The target is a tetratricopeptide repeat protein from Lacticaseibacillus.

Target sequence: MFGSLFKKKDTQRHPSAVPKEGNQSLSTTEAAALTKKVAALTTQIEQITDDKDKRHLLYNQLGATQVKLGNDLEAIAAYEASVKDKEEFGDAYNALLNLYETQRKQAAKAKNDDDIQKWVTKTDALLDMSKRVMRSGFGC

Starting binder sequence: PLSIEEQFVILEEQFDVFEERYRRARRMLERLRARGMSEEVREALEERLQKKFQQFQKPFAEQYERLRRQARRERRRARRRRR

Co-folded model of the target and the binder:
Amino acid sequence: MFGSLFKKKDTQRHPSAVPKEGNQSLSTTEAAALTKKVAALTTQIEQITDDKDKRHLLYNQLGATQVKLGNDLEAIAAYEASVKDKEEFGDAYNALLNLYETQRKQAAKAKNDDDIQKWVTKTDALLDMSKRVMRSGFGC
Amino acid sequence: PLSIEEQFVILEEQFDVFEERYRRARRMLERLRARGMSEEVREALEERLQKKFQQFQKPFAEQYERLRRQARRERRRARRRRR
């Protein structure tokens, strides 16, 4: 009963790791600029040792840049690193909600039960994190 | 108008009610899967559960962050007034 979401590869609704040619909202020049931004952000993050407040913001920028490039798994990794540095209801939290569900749908289309469970578990972990944020209680 | 503390209590109660319902639905879905529910029905129910999760979490997270920022502003004002 999931017509549009289950239509793999024979429709244009299933994005690949890189934007498809038929969905060319991202030019070669724009992709090159975003790729250079990924490299620059990665270098800046590597230079930070003790400033978790600054590092989590850089991870958020890295995640957002990876989303624009269509690199969803790399975006997830960046946003998860952001949350690890600072648990909060913010850009990383909201992005992970969307990205985890996108990955679960792809796993369901592929009938990959192990991956489905992986993404469900990660979604449930966001609920556990939400409780920790509220219990931290500093009205921070 | 409600105090900031009262608003936090309301948000946290809303979250607790939602979490209980979500985890109950998750357990029910897992039991139905064990009984051989078709993949199509399973995916439809899962999508519905995730839609409800997203519909709750996004505005909740926005409201919580707005309230947290407001609480920080009130603490700075109280320190300056010493009252």

Every structure and binding verdict here was predicted by computer, and none was measured.

We began with E19H/R23A/E39Q/E40L in the binder. E19 had formed a salt bridge with the target's K131 while lying near the like-charged D128. R23 had paired with D128 and E39 with K111, and E40 had no lasting partner. In the prediction, this variant appeared to compromise binding severely. H19 rested against the target's L127 and K131, and Q39 hydrogen-bonded to D113, but A23 and L40 reached nothing. Giving up those salt bridges together was probably costly.

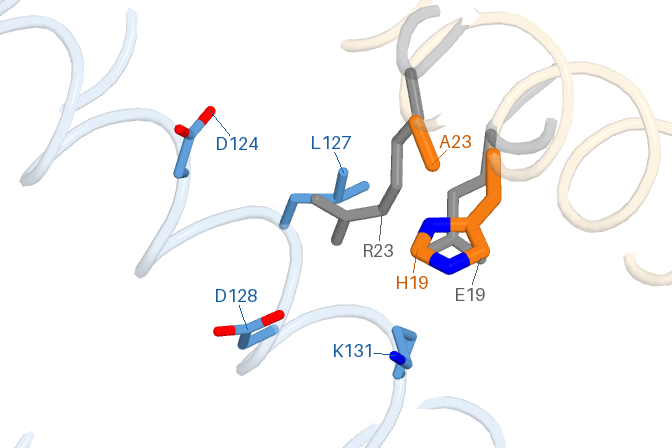
E19H/R23A beside the target's L127, D128 and K131, with old side chains in gray, new ones in orange and target residues in blue. Each close-up shows one of several predicted models, with close polar atoms joined by dashes; the text goes by what most predictions agree on, which may be fewer bonds.

Next came E12N/R23H/E47W. E12 had grazed the target's M134, R23 had its bridge to D128, and E47 lay against K105. The computed call was much weaker binding than for the starting design. N12 gained a hydrogen bond to the target's R135, but H23 traded the bridge for contact with L127, and W47 only skimmed E101 and R104. Losing the arginine's charge may again have mattered.

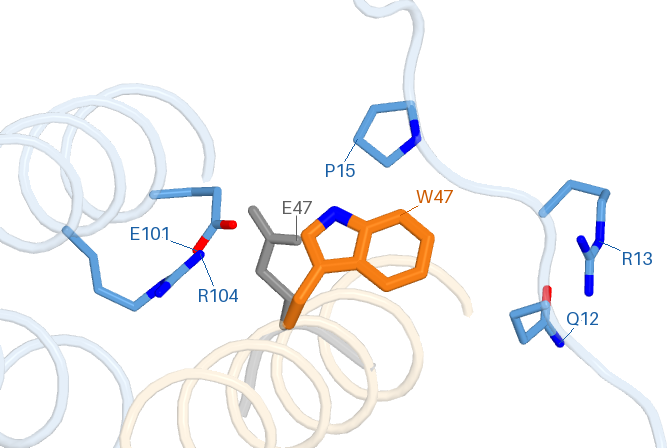
E47W near the target's E101 and R104, with the old binder overlaid on the new pose.

In E43V/A61I/R68L/R75H, the swaps all fell on the binder's second helix. E43 had paired with the target's R104, A61 sat against F89 and Y93, R68 had no regular contact, and R75 hydrogen-bonded to the backbone of F138. Scoring suggested far poorer binding. The model could not place the binder reliably, so there were no new contacts to read. Removing polar anchors at both ends of the interface is one possible cause.

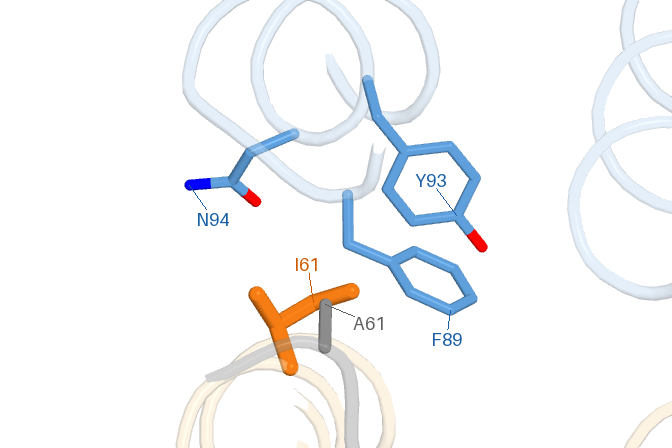
A61I with the target's F89, Y93 and N94.

Then we had F15V/A44Y/E47Q/F60Y. F15 had nestled among the target's L127, S130, K131 and M134. A44 had no partner, E47 met K105, and F60 leaned on M134. Modelled binding appeared to suffer badly, again without a trustworthy pose. Valine may have been too small to fill the space F15 left, though any of these swaps could have contributed.

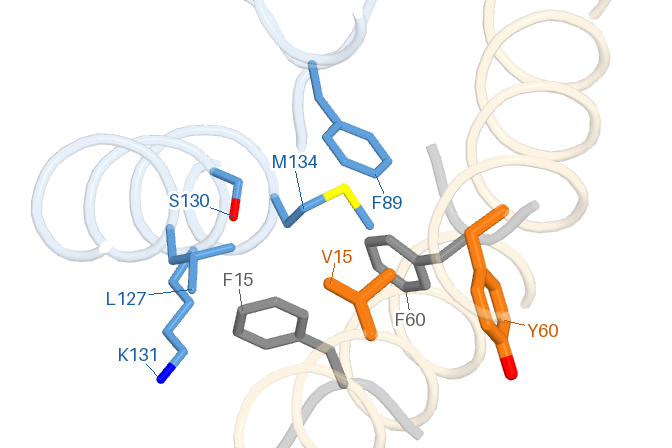
F15V/F60Y with the target's F89, L127, S130, K131 and M134.

The next variant was E19G/A44W/Y64W. E19, you will recall, lay by the target's K131 and D128. A44 was free of the target, and Y64 rested on F89 and M134. The predicted call was improved binding, and this became the current lead, with all three swaps carried forward. W64 kept the tyrosine's partners, G19 just brushed L127, and W44 made no lasting contact. The binder's D16 took over the bridge to K131, while its R23 gained bonds to D124 and its Y22 lost one. A broader ring on the hydrophobic patch may have helped, as may removing an acid beside D128 while R23 remained.

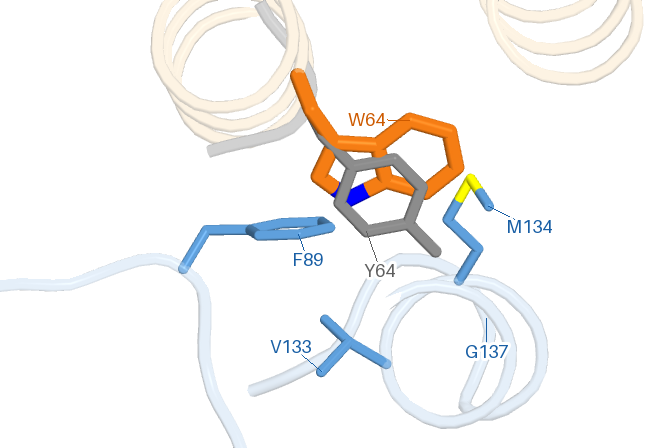
Y64W with the target's F89, V133, M134 and G137.

On that background came Q50L/Q54E/Q57Y. Q50 had touched the target's E101. Q54 and Q57 both lay against L97, hydrogen-bonding to its backbone and to Y93, respectively. Scoring suggested much poorer binding than for the current lead. L50 met the target's N98 and E101, E54 bonded to N98, and Y57 reached F89, G90, Y93 and N94. The binder shifted, and its D16 lost the bridge to K131. Perhaps tyrosine was too bulky for the glutamine's place.

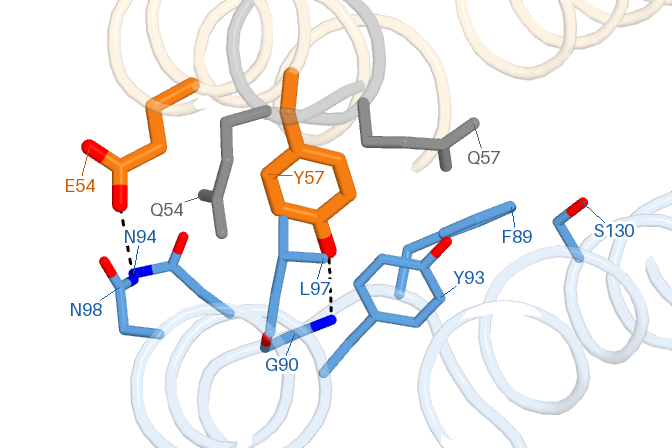
Q57Y/Q54E among the target's F89, G90, Y93, N94, L97 and N98.

Back on the first helix, we had F15L/F18I/R23W. F15 still sat in its cluster of target residues, F18 lightly touched L127, and R23 bridged both D124 and D128. In the model, these swaps appeared to weaken binding greatly. L15 lost the target's L127, I18 had no partner, and W23 lay against D124 and L127 without any salt bridge. Tryptophan could cover that surface but could not balance its negative charge, a plausible part of the loss.

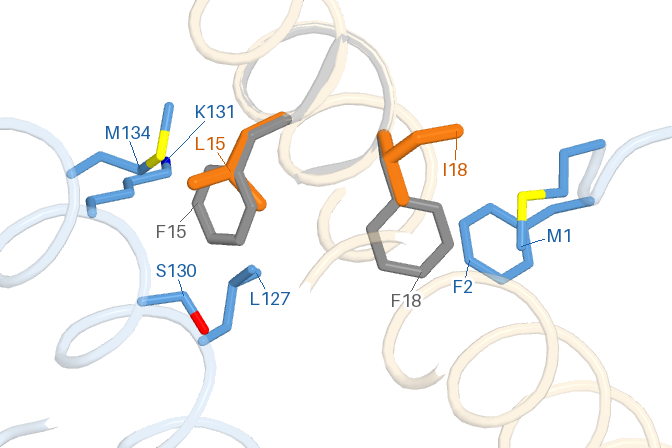
F15L/F18I near the target's L127, S130, K131 and M134, with the old binder overlaid on the new pose.

Now consider G19I/Q50F/A61I/R82P. G19 had hardly reached the target's L127, Q50 lay on E101, A61 met F89 and Y93, and R82 sat in a loop with no partner. The computed call was stronger binding, so this became the current lead and all four swaps were kept. I19 settled against the target's L127 and K131, F50 covered L97 as well as E101, I61 touched F89, and P82 stayed clear. The pose shifted, bringing the binder's F8 onto G137 and its L11 and E12 onto M134. Burying more hydrophobic surface probably helped, though no swap can be credited alone. Notice that A61I had also appeared in a variant that fared badly.

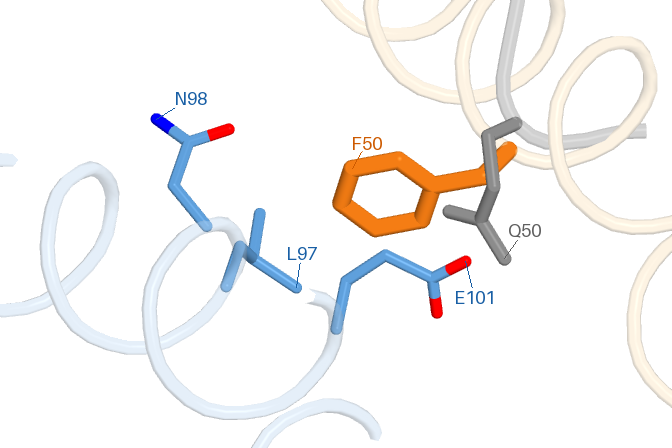
Q50F with the target's L97, N98 and E101, with the old binder overlaid on the new pose.

From there came E12T/F15H/Q54L. E12 now lay along the target's M134 and R135, F15 touched F89, S130, K131 and M134, and Q54 hydrogen-bonded to N98. Scoring suggested essentially unchanged binding, and the current lead stayed. T12 kept the same partners, H15 lost only F89, and L54 exchanged the hydrogen bond for contact with L97. Histidine's flat ring seemed an adequate substitute for phenylalanine.

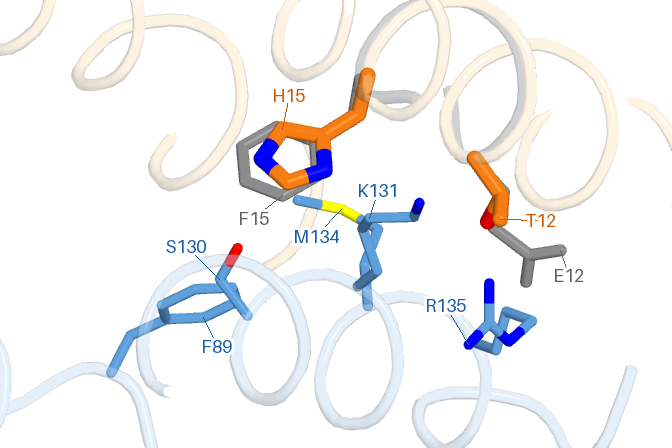
F15H/E12T with the target's F89, S130, K131, M134 and R135.

E5R/F15H/R68K put that histidine in different company. E5 had rested on the target's F138, R68 on G137, and F15 in the same cluster. The combination appeared neutral for predicted binding. R5 and K68 kept their predecessors' contacts, and H15 again let go of F89. Reversing the charge at binder position 5 had little apparent effect, suggesting that side-chain length mattered more there.

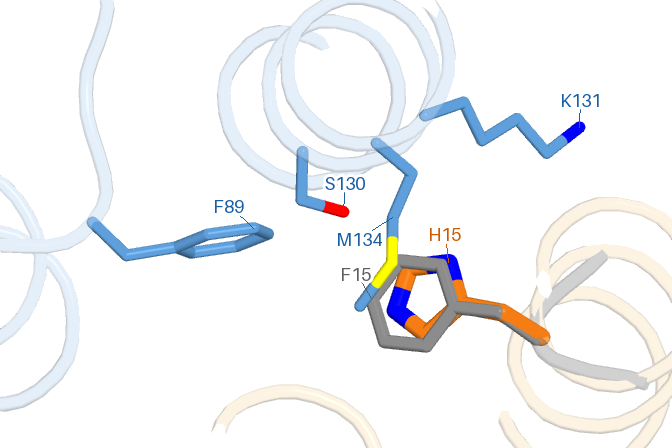
F15H with the target's F89, S130, K131 and M134.

Then came E5S/R23Y/F53Y/R68Y. E5 and R68 had met the target's F138 and G137, R23 bridged D124 and D128, and F53 lay across L97 and L127. The modelled call was weaker binding than for the current lead. Y23 hydrogen-bonded to the target's D128 and Y53 to Y93, but S5 and Y68 made only glancing contacts. The new hydrogen bonds probably could not make up for lost salt bridges and looser packing.

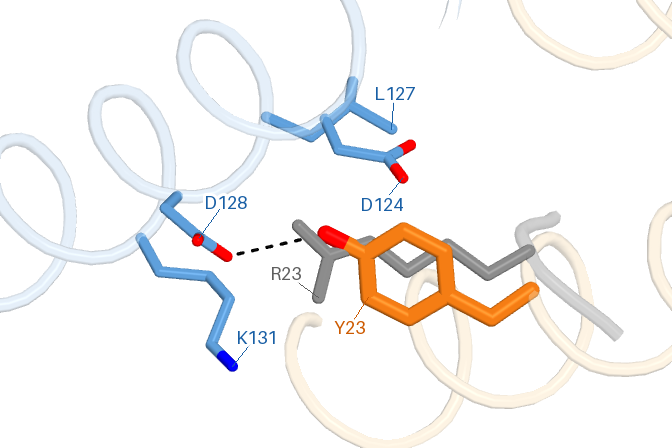
R23Y with the target's D124, L127, D128 and K131.

In E5R/R68K/A71M, the old E5 and R68 had flanked the target's F138 and G137, while A71 had no partner. Scoring suggested much the same binding. R5 and K68 preserved the existing contacts, and M71 reached F138. That addition brought no evident benefit, perhaps because it lay at the rim of the interface.

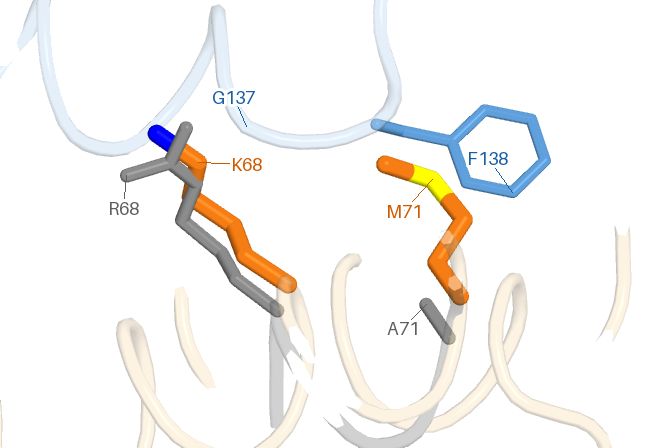
A71M/R68K with the target's G137 and F138.

We moved to E12T/R24A/E39D. E12 had touched the target's M134 and R135, R24 had no regular contact, and E39 was just within reach of K111. In the calculation, these swaps appeared to leave binding about where it was. T12 held both contacts, A24 remained unengaged, and D39 formed a salt bridge with K111. An exposed bridge often adds little, since water competes for both charges.

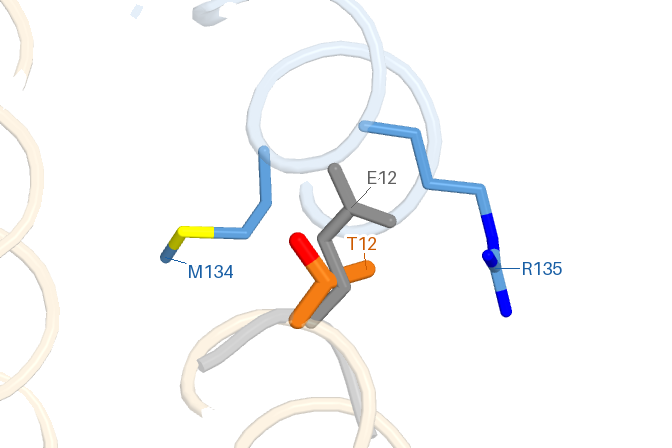
E12T with the target's M134 and R135.

Next was F8Y/A25V/L45M/E46Y. F8 had lain against the target's G137 and F138, and E46 against R104, while A25 and L45 had no partners. The predicted call was unchanged relative to the current lead. Y8 added a hydrogen bond to the backbone of G137, Y46 spread over E101 and R104, and V25 and M45 stayed out of contact. The added interactions may simply have repaid the cost of displacing water.

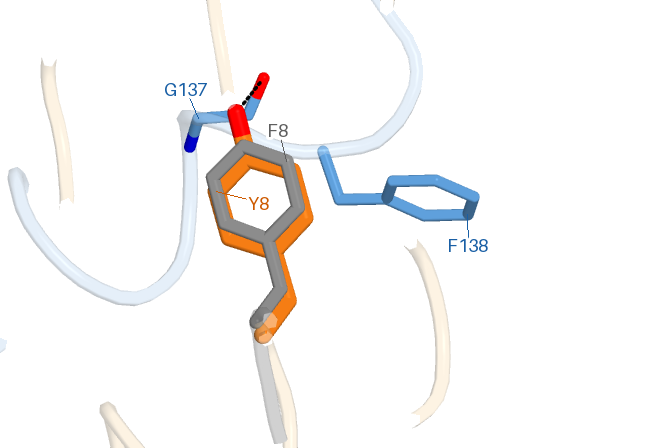
F8Y with the target's G137 and F138.

With E5R/F15H/E47D, we returned to E5 on the target's F138, F15 in its cluster, and E47 on K105. Scoring suggested no real change in binding. R5 held F138, H15 kept only S130 and M134, and D47 gained a salt bridge to K105. Small gains and losses may have cancelled.

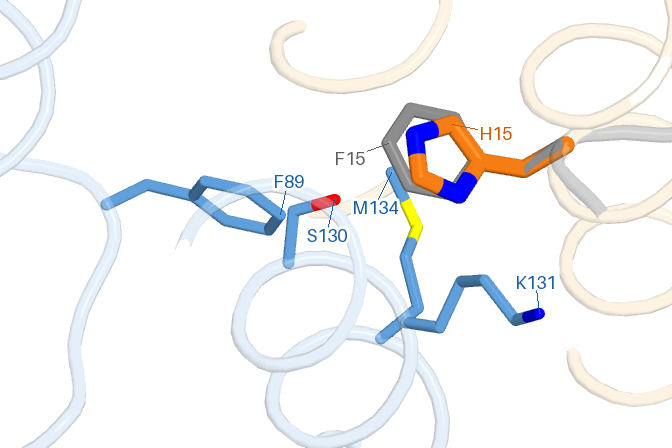
F15H beside the target's F89, S130, K131 and M134.

Then came E5D/I19M/K52R. E5 had rested on the target's F138, I19 on L127 and K131, and K52 had grazed the target's L5. These swaps appeared to reduce predicted binding. D5 almost lost F138, M19 kept only L127, and R52 had no lasting contact. Aspartate was probably too short, and flexible methionine may have fitted less snugly than branched isoleucine.

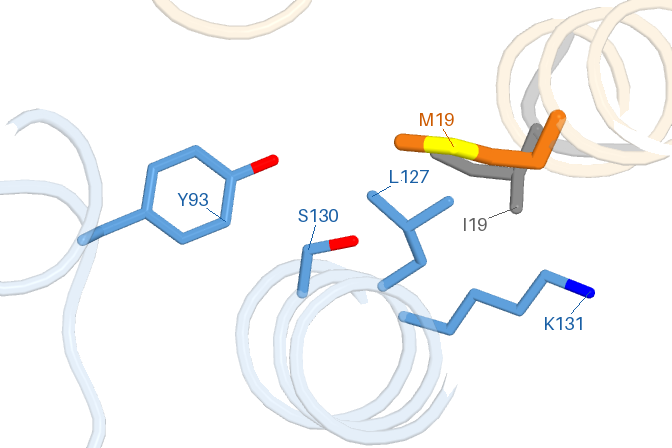
I19M with the target's Y93, L127, S130 and K131.

The best design overall was therefore the one carrying E19I/A44W/Q50F/A61I/Y64W/R82P relative to the start. It was predicted to bind far better than the starting design, with a confidently modelled interface.

Its sequence: PLSIEEQFVILEEQFDVFIERYRRARRMLERLRARGMSEEVREWLEERLFKKFQQFQKPFIEQWERLRRQARRERRRARRRPR

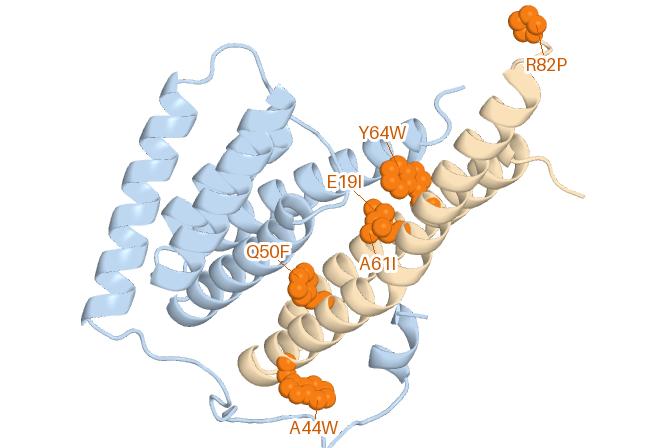
The whole final complex, with the target in pale blue, the binder in pale orange and side chains that differ from the start as orange spheres.

So what does this target want? The predictions favored hydrophobic cover over its F89, L97, L127 and M134. On the binder, that meant tryptophan at 64, phenylalanine at 50 and 53, isoleucine at 19 and 61, and a ring at 15, where histidine also served. They favored arginine at binder position 23, facing the target's D124 and D128, since every variant that replaced it fared worse. The best design also kept the binder's Q57 bonded to Y93, its E43 paired with R104 and its R75 bonded to the backbone of F138.

The rim was more forgiving: long side chains of either charge suited binder position 5, lysine served at 68, and extra contacts around the edge brought no clear predicted gain. What the predictions argued against was shedding salt bridges wholesale, shortening position 5, putting aliphatic residues at 15, or crowding 57 with a ring. Because the swaps always came in groups, each of these preferences remains an inference.